Designing a minibinder against a Prunus ubiquitin-like domain-containing protein

The target is a ubiquitin-like domain-containing protein from Prunus, possibly just one domain of it.

Target sequence: MWEDYDPNEIFDFDPFHHPDSNPPPETPLITFVWSGGESILLISLATQIIGVKQLILEVLRIPFPVERQELSWAGQFLRDELTLQDYNIPSETSIILLEKIKVTIYLEAGDIQYEYVIHDSTTIDQLKAKLHAEHDVVIENKVLRMGNAYLPDDAQLFAVGVVEGTTLYLVERFNA

Starting binder sequence: SEKEEEKAYTEYIDLAQIVAAENPAEAARLLREAIERYGIKDKKIKQATKNIINYVRRLGAKDPEILRELDELEAKLESQ

Predicted complex (target, then binder):
């Protein structure tokens, strides 16, 4: 029985009916920090991470499909099958929300391409460094181009309009 | 206490979230009970509540009674 046994209010109120008579889990106020700003949700700690991702899409209208969402708390990515309670997430906390996006990068030859699934918060220079580290691609004096725009090295992908399915080209910095 | 009131409020909101897809009218009723029983002033809690109101509005979009109820609830929430 809930402790709000107020004699002025007689309700059959038990929003979290538990078969084993444990008290209902707390419902913290969670702030999601993402490329569009901050968004706020009241979420039961018993909620699985996959369910949190569904609420982010459906309740908050953040347009990241569940399979492309990644949640980060305290330096770790949260696993879909675990609950917020499993991570001991405190009330009134912030969770980082990232979108995993697929980006295709063409080298000047046009016959060579690399696909990456990366967070939308990745910077252009991090992406270039990944090309170099993973494929021995020469990146000195080169820039990434999207359409006709040369992308600044220090910009995050979301900030320059790179989205799921974007095609980029690695080109010489001085085409001028 | 204020902490106990806040806990009770958030339990109403969470239940409304759970039932909304199957019964938007019941979700709206739960939201009304939460908003009318508790004078929540916290800006973040009010915003989280507004997000749920909008969610229920989308689920009950074909029902003018539910839409009118949710409009009234949002107005009451903002006036607190």
């Amino acid at each position: 029985m809930w402790e709000d046994y107020d004699p002025n209010e007689i309700f059959d109120f038990d929003p979290f009916h538990h078969p084993d008579s444990n008290p209902p889990p707390e419902t913290p106020l969670i702030t999601f920090v993402w490329s569009g700003g901050e968004s706020i949700l009241l979420i039961s700690l018993a909620t699985q991470i996959i369910g949190v991702k569904q609420l982010i899409l459906e309740v908050l209208r953040i347009p990241f499909p569940v399979e492309r969402q990644e949640l980060s708390w305290a330096g770790q990515f949260l696993r879909d099958e675990l609950t917020l309670q499993d991570y001991n997430i405190p009330s009134e906390t912030s969770i980082i929300l990232l979108e995993k996006i697929k980006v295709t990068i063409y080298l000047e030859a046009g016959d060579i391409q690399y696909e990456y699934v990366i967070h939308d918060s990745t910077t252009i220079d991090q992406l270039k460094a990944k090309l170099h580290a993973e494929h021995d691609v020469v990146i000195e004096n080169k820039v990434l181009r999207m359409g006709n725009a040369y992308l600044p090295d220090d910009a995050q992908l979301f900030a320059v309009g790179v989205v799921e399915g974007t095609t980029l080209y690695l080109v010489e910095r001085f085409n001028a | 206490s204020e902490k106990e009131e806040e806990k009770a409020y958030t339990e109403y909101i969470d239940l409304a979230q759970i039932v909304a897809a199957e019964n938007p009218a019941e979700a709206a009723r739960l939201l009304r009970e939460a908003i009318e029983r508790y004078g929540i002033k916290d800006k973040k809690i009010k915003q989280a509540t507004k997000n749920i109101i909008n969610y229920v509005r989308r689920l009950g979009a074909k029902d003018p009674e539910i839409l009118r109820e949710l409009d009234e609830l949002e107005a009451k929430l903002e006036s607190q």

All structures and binding effects here are computed rather than measured, so they may be mistaken.

1. Problem: How does T10->D, in the binder's first helix, compare with the starting design? Solution: The two rank about the same, so the start remains the incumbent, the best design so far. Threonine rests against target T27 and L42, whereas the charged aspartate finds no lasting partner and the binder shifts position. The threonine's contacts therefore seem dispensable.

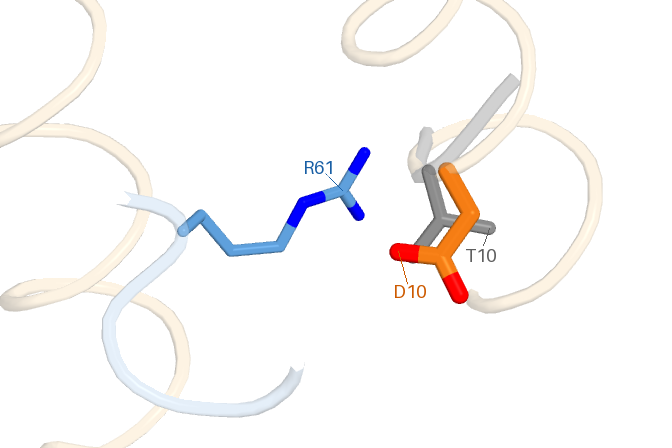
T10->D with the old binder laid onto the new pose, showing the old side chain in gray, the new one in orange and target R61 in blue. The close-ups each come from a single predicted structure, whose polar contacts are dashed; the description keeps to bonds found in a majority of the models.

2. Problem: What comes of I52->T in the binder's third helix? Solution: The prediction is essentially unchanged, and the incumbent stays. Isoleucine only grazes target L41 and V59, and the smaller, more polar threonine still brushes V59. There is probably little packing here to lose.

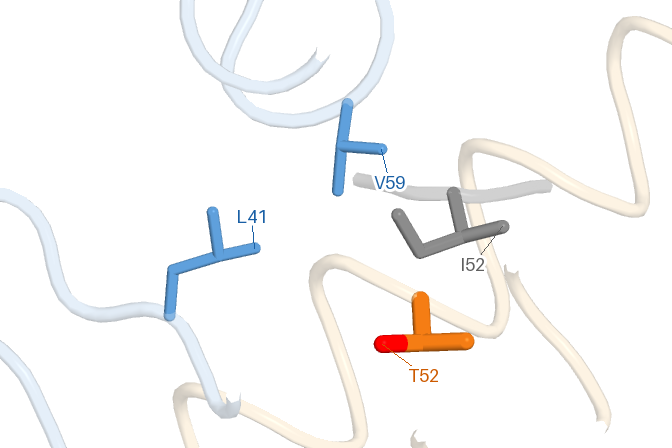
I52->T beside target L41 and V59.

3. Problem: A mutant combines E11->Y in the first helix with R58->H in the third. How does it fare? Solution: It ranks level with the incumbent, and neither edit is kept. Binder position 11 trades target F16 for P24 and P25, loop prolines whose rings suit an aromatic neighbor. Binder R58 hydrogen-bonds to the backbone of target E58 and V59 and lies against target R61, despite their like charges; histidine retains only a faint touch on R61. A gain might be offsetting a loss, but this mutant cannot separate the two effects.

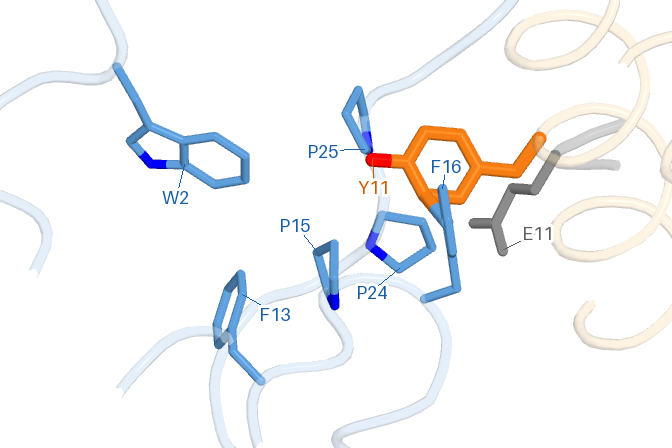
E11->Y among target W2, F13, P15, F16, P24 and P25.

4. Problem: Where does E33->D, in the binder's second helix, place the design? Solution: It lands about even with the incumbent and is not carried forward. The pose moves, but neither acidic side chain has a steady hold on the target, which may be why shortening it matters little.

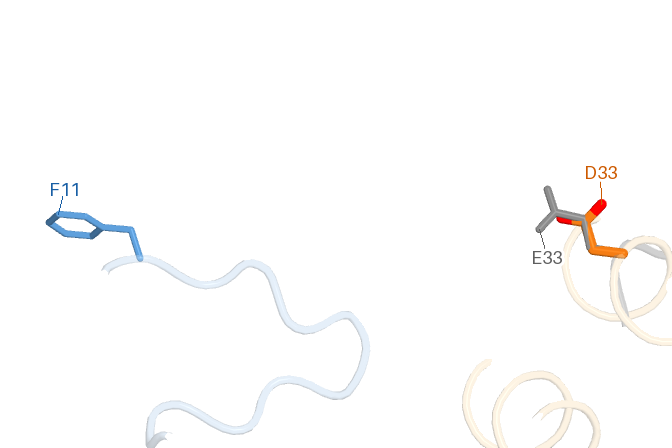
E33->D with target F11.

5. Problem: What is the effect of N51->G in the binder's third helix? Solution: The mutant comes out far behind in the prediction and is dropped. Asparagine hydrogen-bonds to the backbone of target I40, in a strand, and sits against target L60. With glycine, the binder cannot be placed reliably on the target. Losing that side chain plausibly removes an anchor, and glycine's flexibility may also loosen the helix.

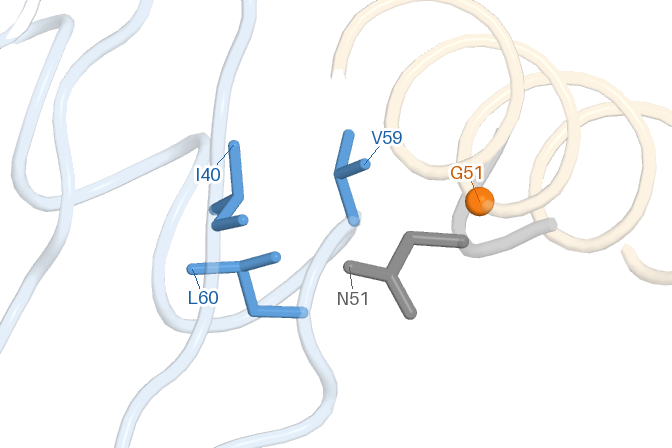
N51->G near target I40, V59 and L60.

6. Problem: D42->R reverses a charge in a binder loop. How does the mutant rank? Solution: It ranks better and becomes the incumbent. Aspartate has no consistent target partner, while arginine, in a shifted pose, forms a salt bridge with E92 on a target strand. A long, positive side chain probably suits this acidic spot better than a short, negative one.

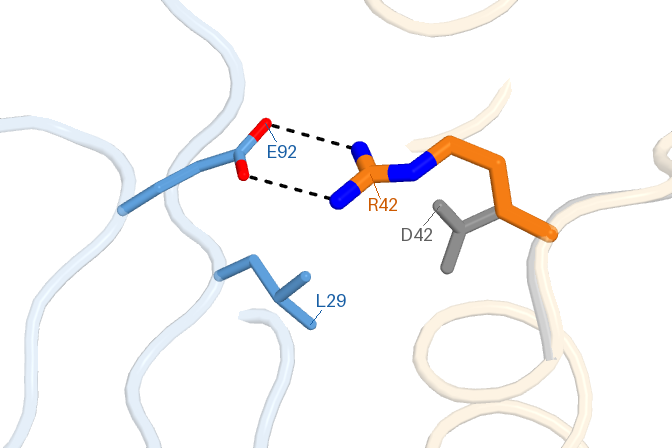
D42->R with target L29 and E92, the old binder laid onto the new pose.

7. Problem: What does R42->Y do at the same loop position? Solution: The mutant ranks worse, so R42 stays. The pose shifts, and tyrosine lies against target L29 and E92, hydrogen-bonding to the latter. These contacts apparently do not make up for the salt bridge, suggesting that positive charge matters more here than added packing.

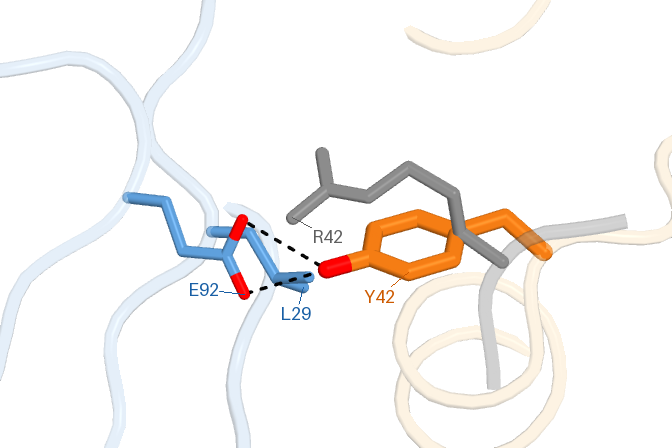
R42->Y beside target L29 and E92.

8. Problem: How does the design respond to E4->I, near the start of the first helix? Solution: Its standing hardly moves, and the incumbent is retained. Glutamate makes no persistent target contact, and isoleucine merely skims target N8 in an altered pose. A hydrophobic side chain presumably offers little when so little of it meets the target.

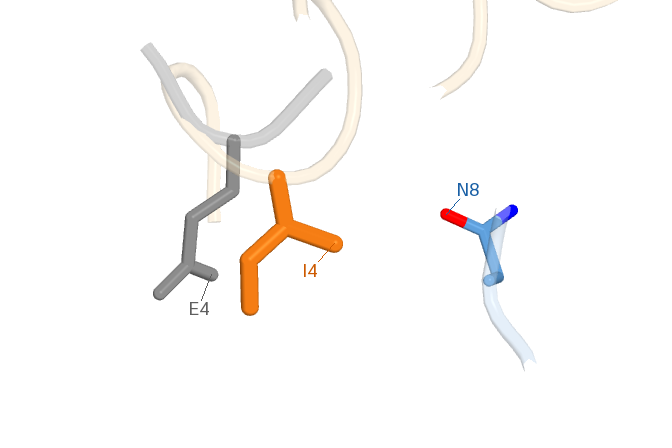
E4->I with target N8, the old binder superposed on the new pose.

9. Problem: What follows from T10->A in the binder's first helix? Solution: This mutant comes out ahead in the prediction, and A10 joins R42 in the incumbent. The binder repositions, exchanging threonine's contacts with target T27 and L42 for alanine's with target P28. Alanine is small, nonpolar and favorable in helices, which could explain why it helps where aspartate does not. The contacts alone do not settle the reason.

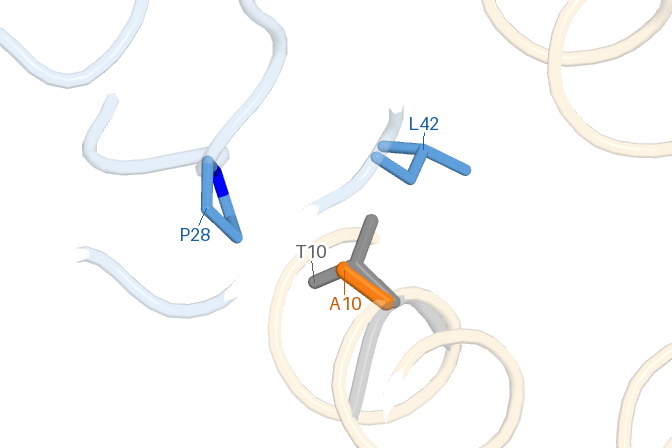
T10->A with target P28 and L42, the old binder laid onto the new pose.

10. Problem: How does the neighboring edit Y9->V compare with the incumbent? Solution: It falls behind in the prediction, and Y9 is retained. Tyrosine leans on target L42, while the shorter valine has no stable target contact. As the pose shifts, binder D14 also moves from target S44 to T27. Lost reach to the hydrophobic L42 is a likely cause, perhaps compounded by valine's poor fit to helices.

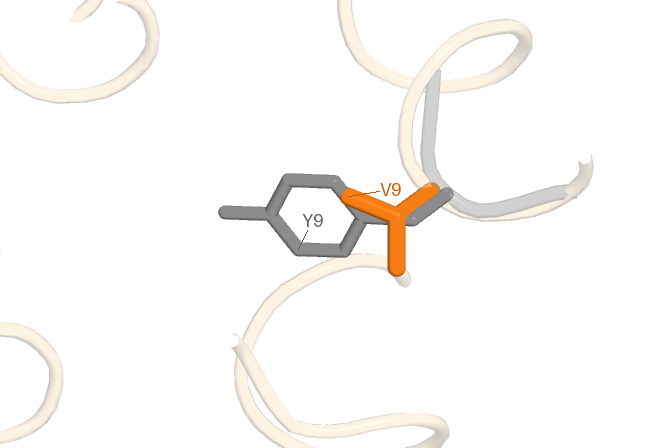
Y9->V with the old binder laid onto the new pose and no target residue near enough to draw.

11. Problem: What happens when E11->Y is made on its own in the first helix? Solution: The mutant ranks better and takes over as the incumbent. By this stage binder E11 has no regular target partner, whereas tyrosine settles against target F13 and P24, where ring-to-ring packing probably helps. The pose shifts too, and binder K7 gains a salt bridge with target E26. The even result for mutant 3 may reflect either its accompanying R58->H or its lack of A10 and R42.

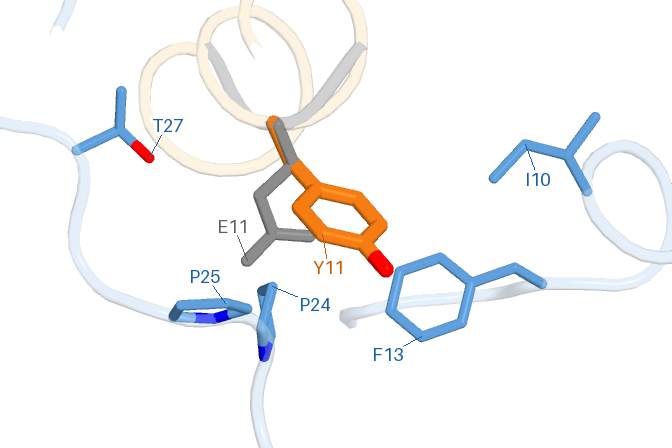
E11->Y among target I10, F13, P24, P25 and T27, the old binder superposed on the new pose.

12. Problem: Where does a mutant with Y11->F in the first helix and E26->D in the second stand? Solution: It roughly ties with the incumbent, so both edits are set aside. Phenylalanine keeps tyrosine's contacts with target F13 and P24 and adds W2 and P15. Binder position 26 goes from brushing target P7 to resting on target F11, and binder I52 now packs against target V59. The extra contacts bring no predicted gain. The ring at binder position 11 may matter more than its hydroxyl, though the paired edit leaves this uncertain.

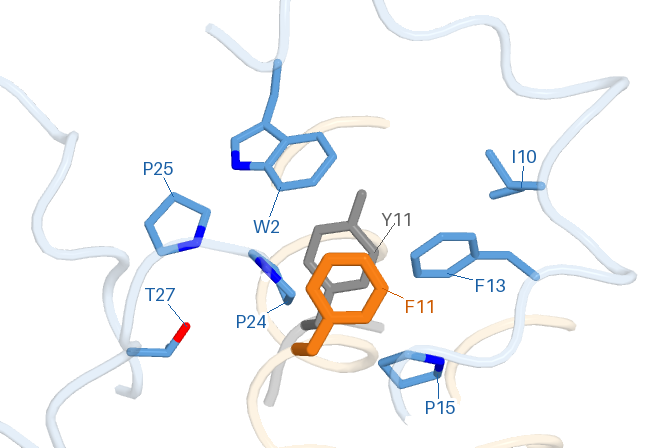
Y11->F with target residues including W2, F13, P15 and P24.

13. Problem: What results from pairing L30->M in the second helix with A48->R in the third? Solution: The mutant ranks far worse and is discarded. Binder L30 has no steady contact with the target, but A48 nestles against target I40, L41 and L42, and the mutant yields no trustworthy pose. A bulky, charged arginine probably cannot fit against that hydrophobic strand, although a contribution from L30->M cannot be excluded.

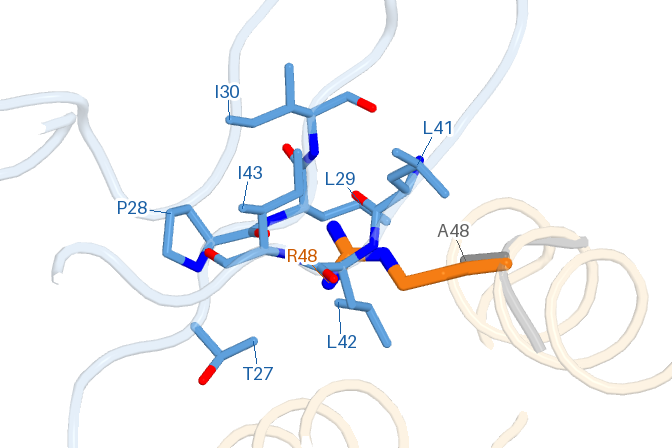
A48->R with target residues including L29, L41 and L42, the mutant laid onto the earlier design's pose.

14. Problem: How does Y12->L, in the binder's first helix, affect the ranking? Solution: It makes no clear difference and is not adopted. Tyrosine only just reaches target F13, and leucine has no lasting contact, while binder D14 picks up target T27. Unlike the nearby binder Y9 and Y11, this ring appears peripheral to the interface.

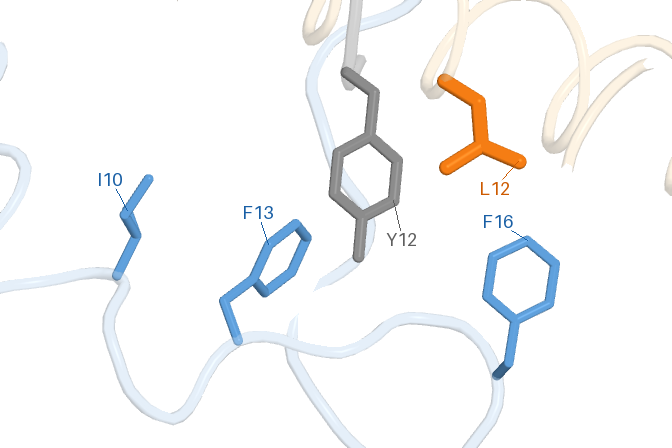
Y12->L with target I10, F13 and F16.

15. Problem: Q17->L and A21->K sit one turn apart on the first helix. How do they fare together? Solution: The pair comes out ahead in the prediction, and both enter the incumbent. Glutamine's hydrogen bond to the backbone of target L42 gives way to leucine packing against L55 on a target helix. Lysine forms a salt bridge with target E58, where alanine has no steady contact, and binder K44 loses its contact with target L29. Hydrophobic packing and charge pairing could both contribute, but neither edit can be credited alone.

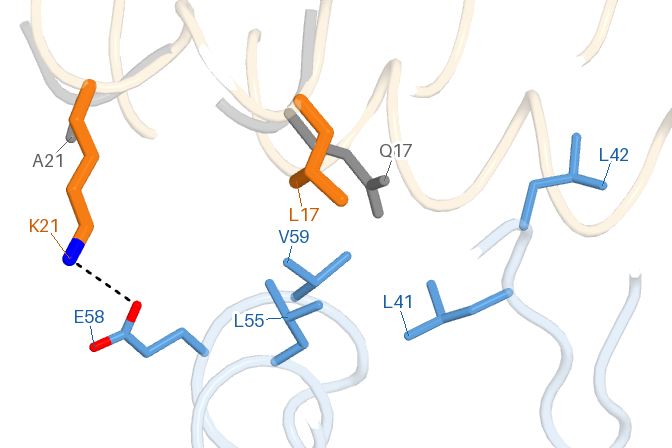
Q17->L and A21->K with target L41, L42, L55, E58 and V59.

16. Problem: What does I45->L do in the binder's third helix? Solution: The mutant ranks on a par with the incumbent, which stays. Isoleucine lightly touches target L29 and L42, and leucine, the same size but differently branched, sits more fully against both. The contacts do not explain why that closer fit earns nothing.

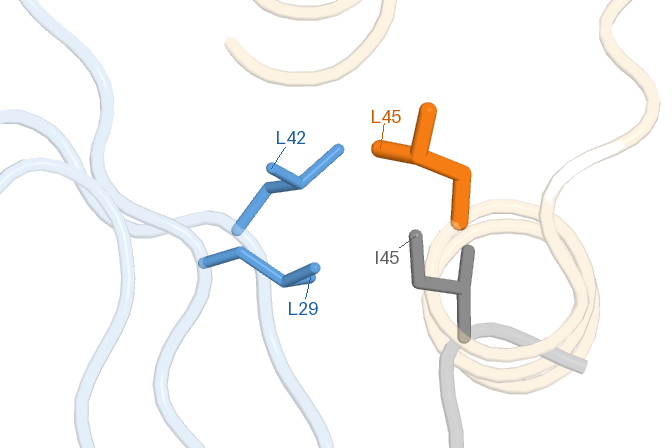
I45->L beside target L29 and L42.

The best design overall is mutant 15, which carries T10->A, E11->Y, Q17->L, A21->K and D42->R. It ranks far better than the start, and its interface is predicted with confidence.

Final binder sequence: SEKEEEKAYAYYIDLALIVAKENPAEAARLLREAIERYGIKRKKIKQATKNIINYVRRLGAKDPEILRELDELEAKLESQ

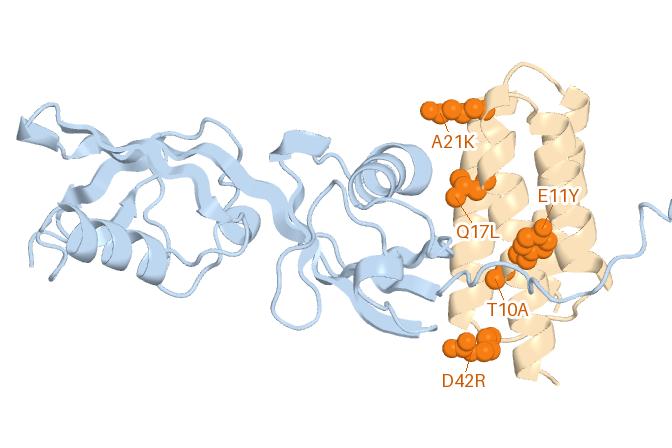
The whole final complex, with the target in pale blue, the binder in pale orange and side chains that differ from the start as orange spheres.

The predictions favor a binder whose third helix lies close along the target's hydrophobic I40, L41 and L42. That appears to call for a small side chain at binder position 48 and an asparagine at 51 to hydrogen-bond to the strand's backbone. Binder K44 and Q47 also cover target I40, while binder Y55 and R58 engage target E58 and V59, though none of these is tested alone.

On the binder's first helix, the predictions favor tyrosine at 9, alanine at 10 and an aromatic ring at 11. In the final model, A10 meets target T27 and L42, and Y11 meets target P24 and P25. Binder L17 and K21 are favored as a pair, facing target L55 and E58. Positive side chains also match other target acids, with binder R42 meeting E92 and binder K7 meeting E26.

The predictions argue against glycine at binder position 51, valine at 9, trading the charge at 42 for tyrosine and, probably, a bulky charged residue at 48. The edits tried at binder positions 4, 12, 33, 45 and 52 change little, and added contact alone does not ensure stronger predicted binding.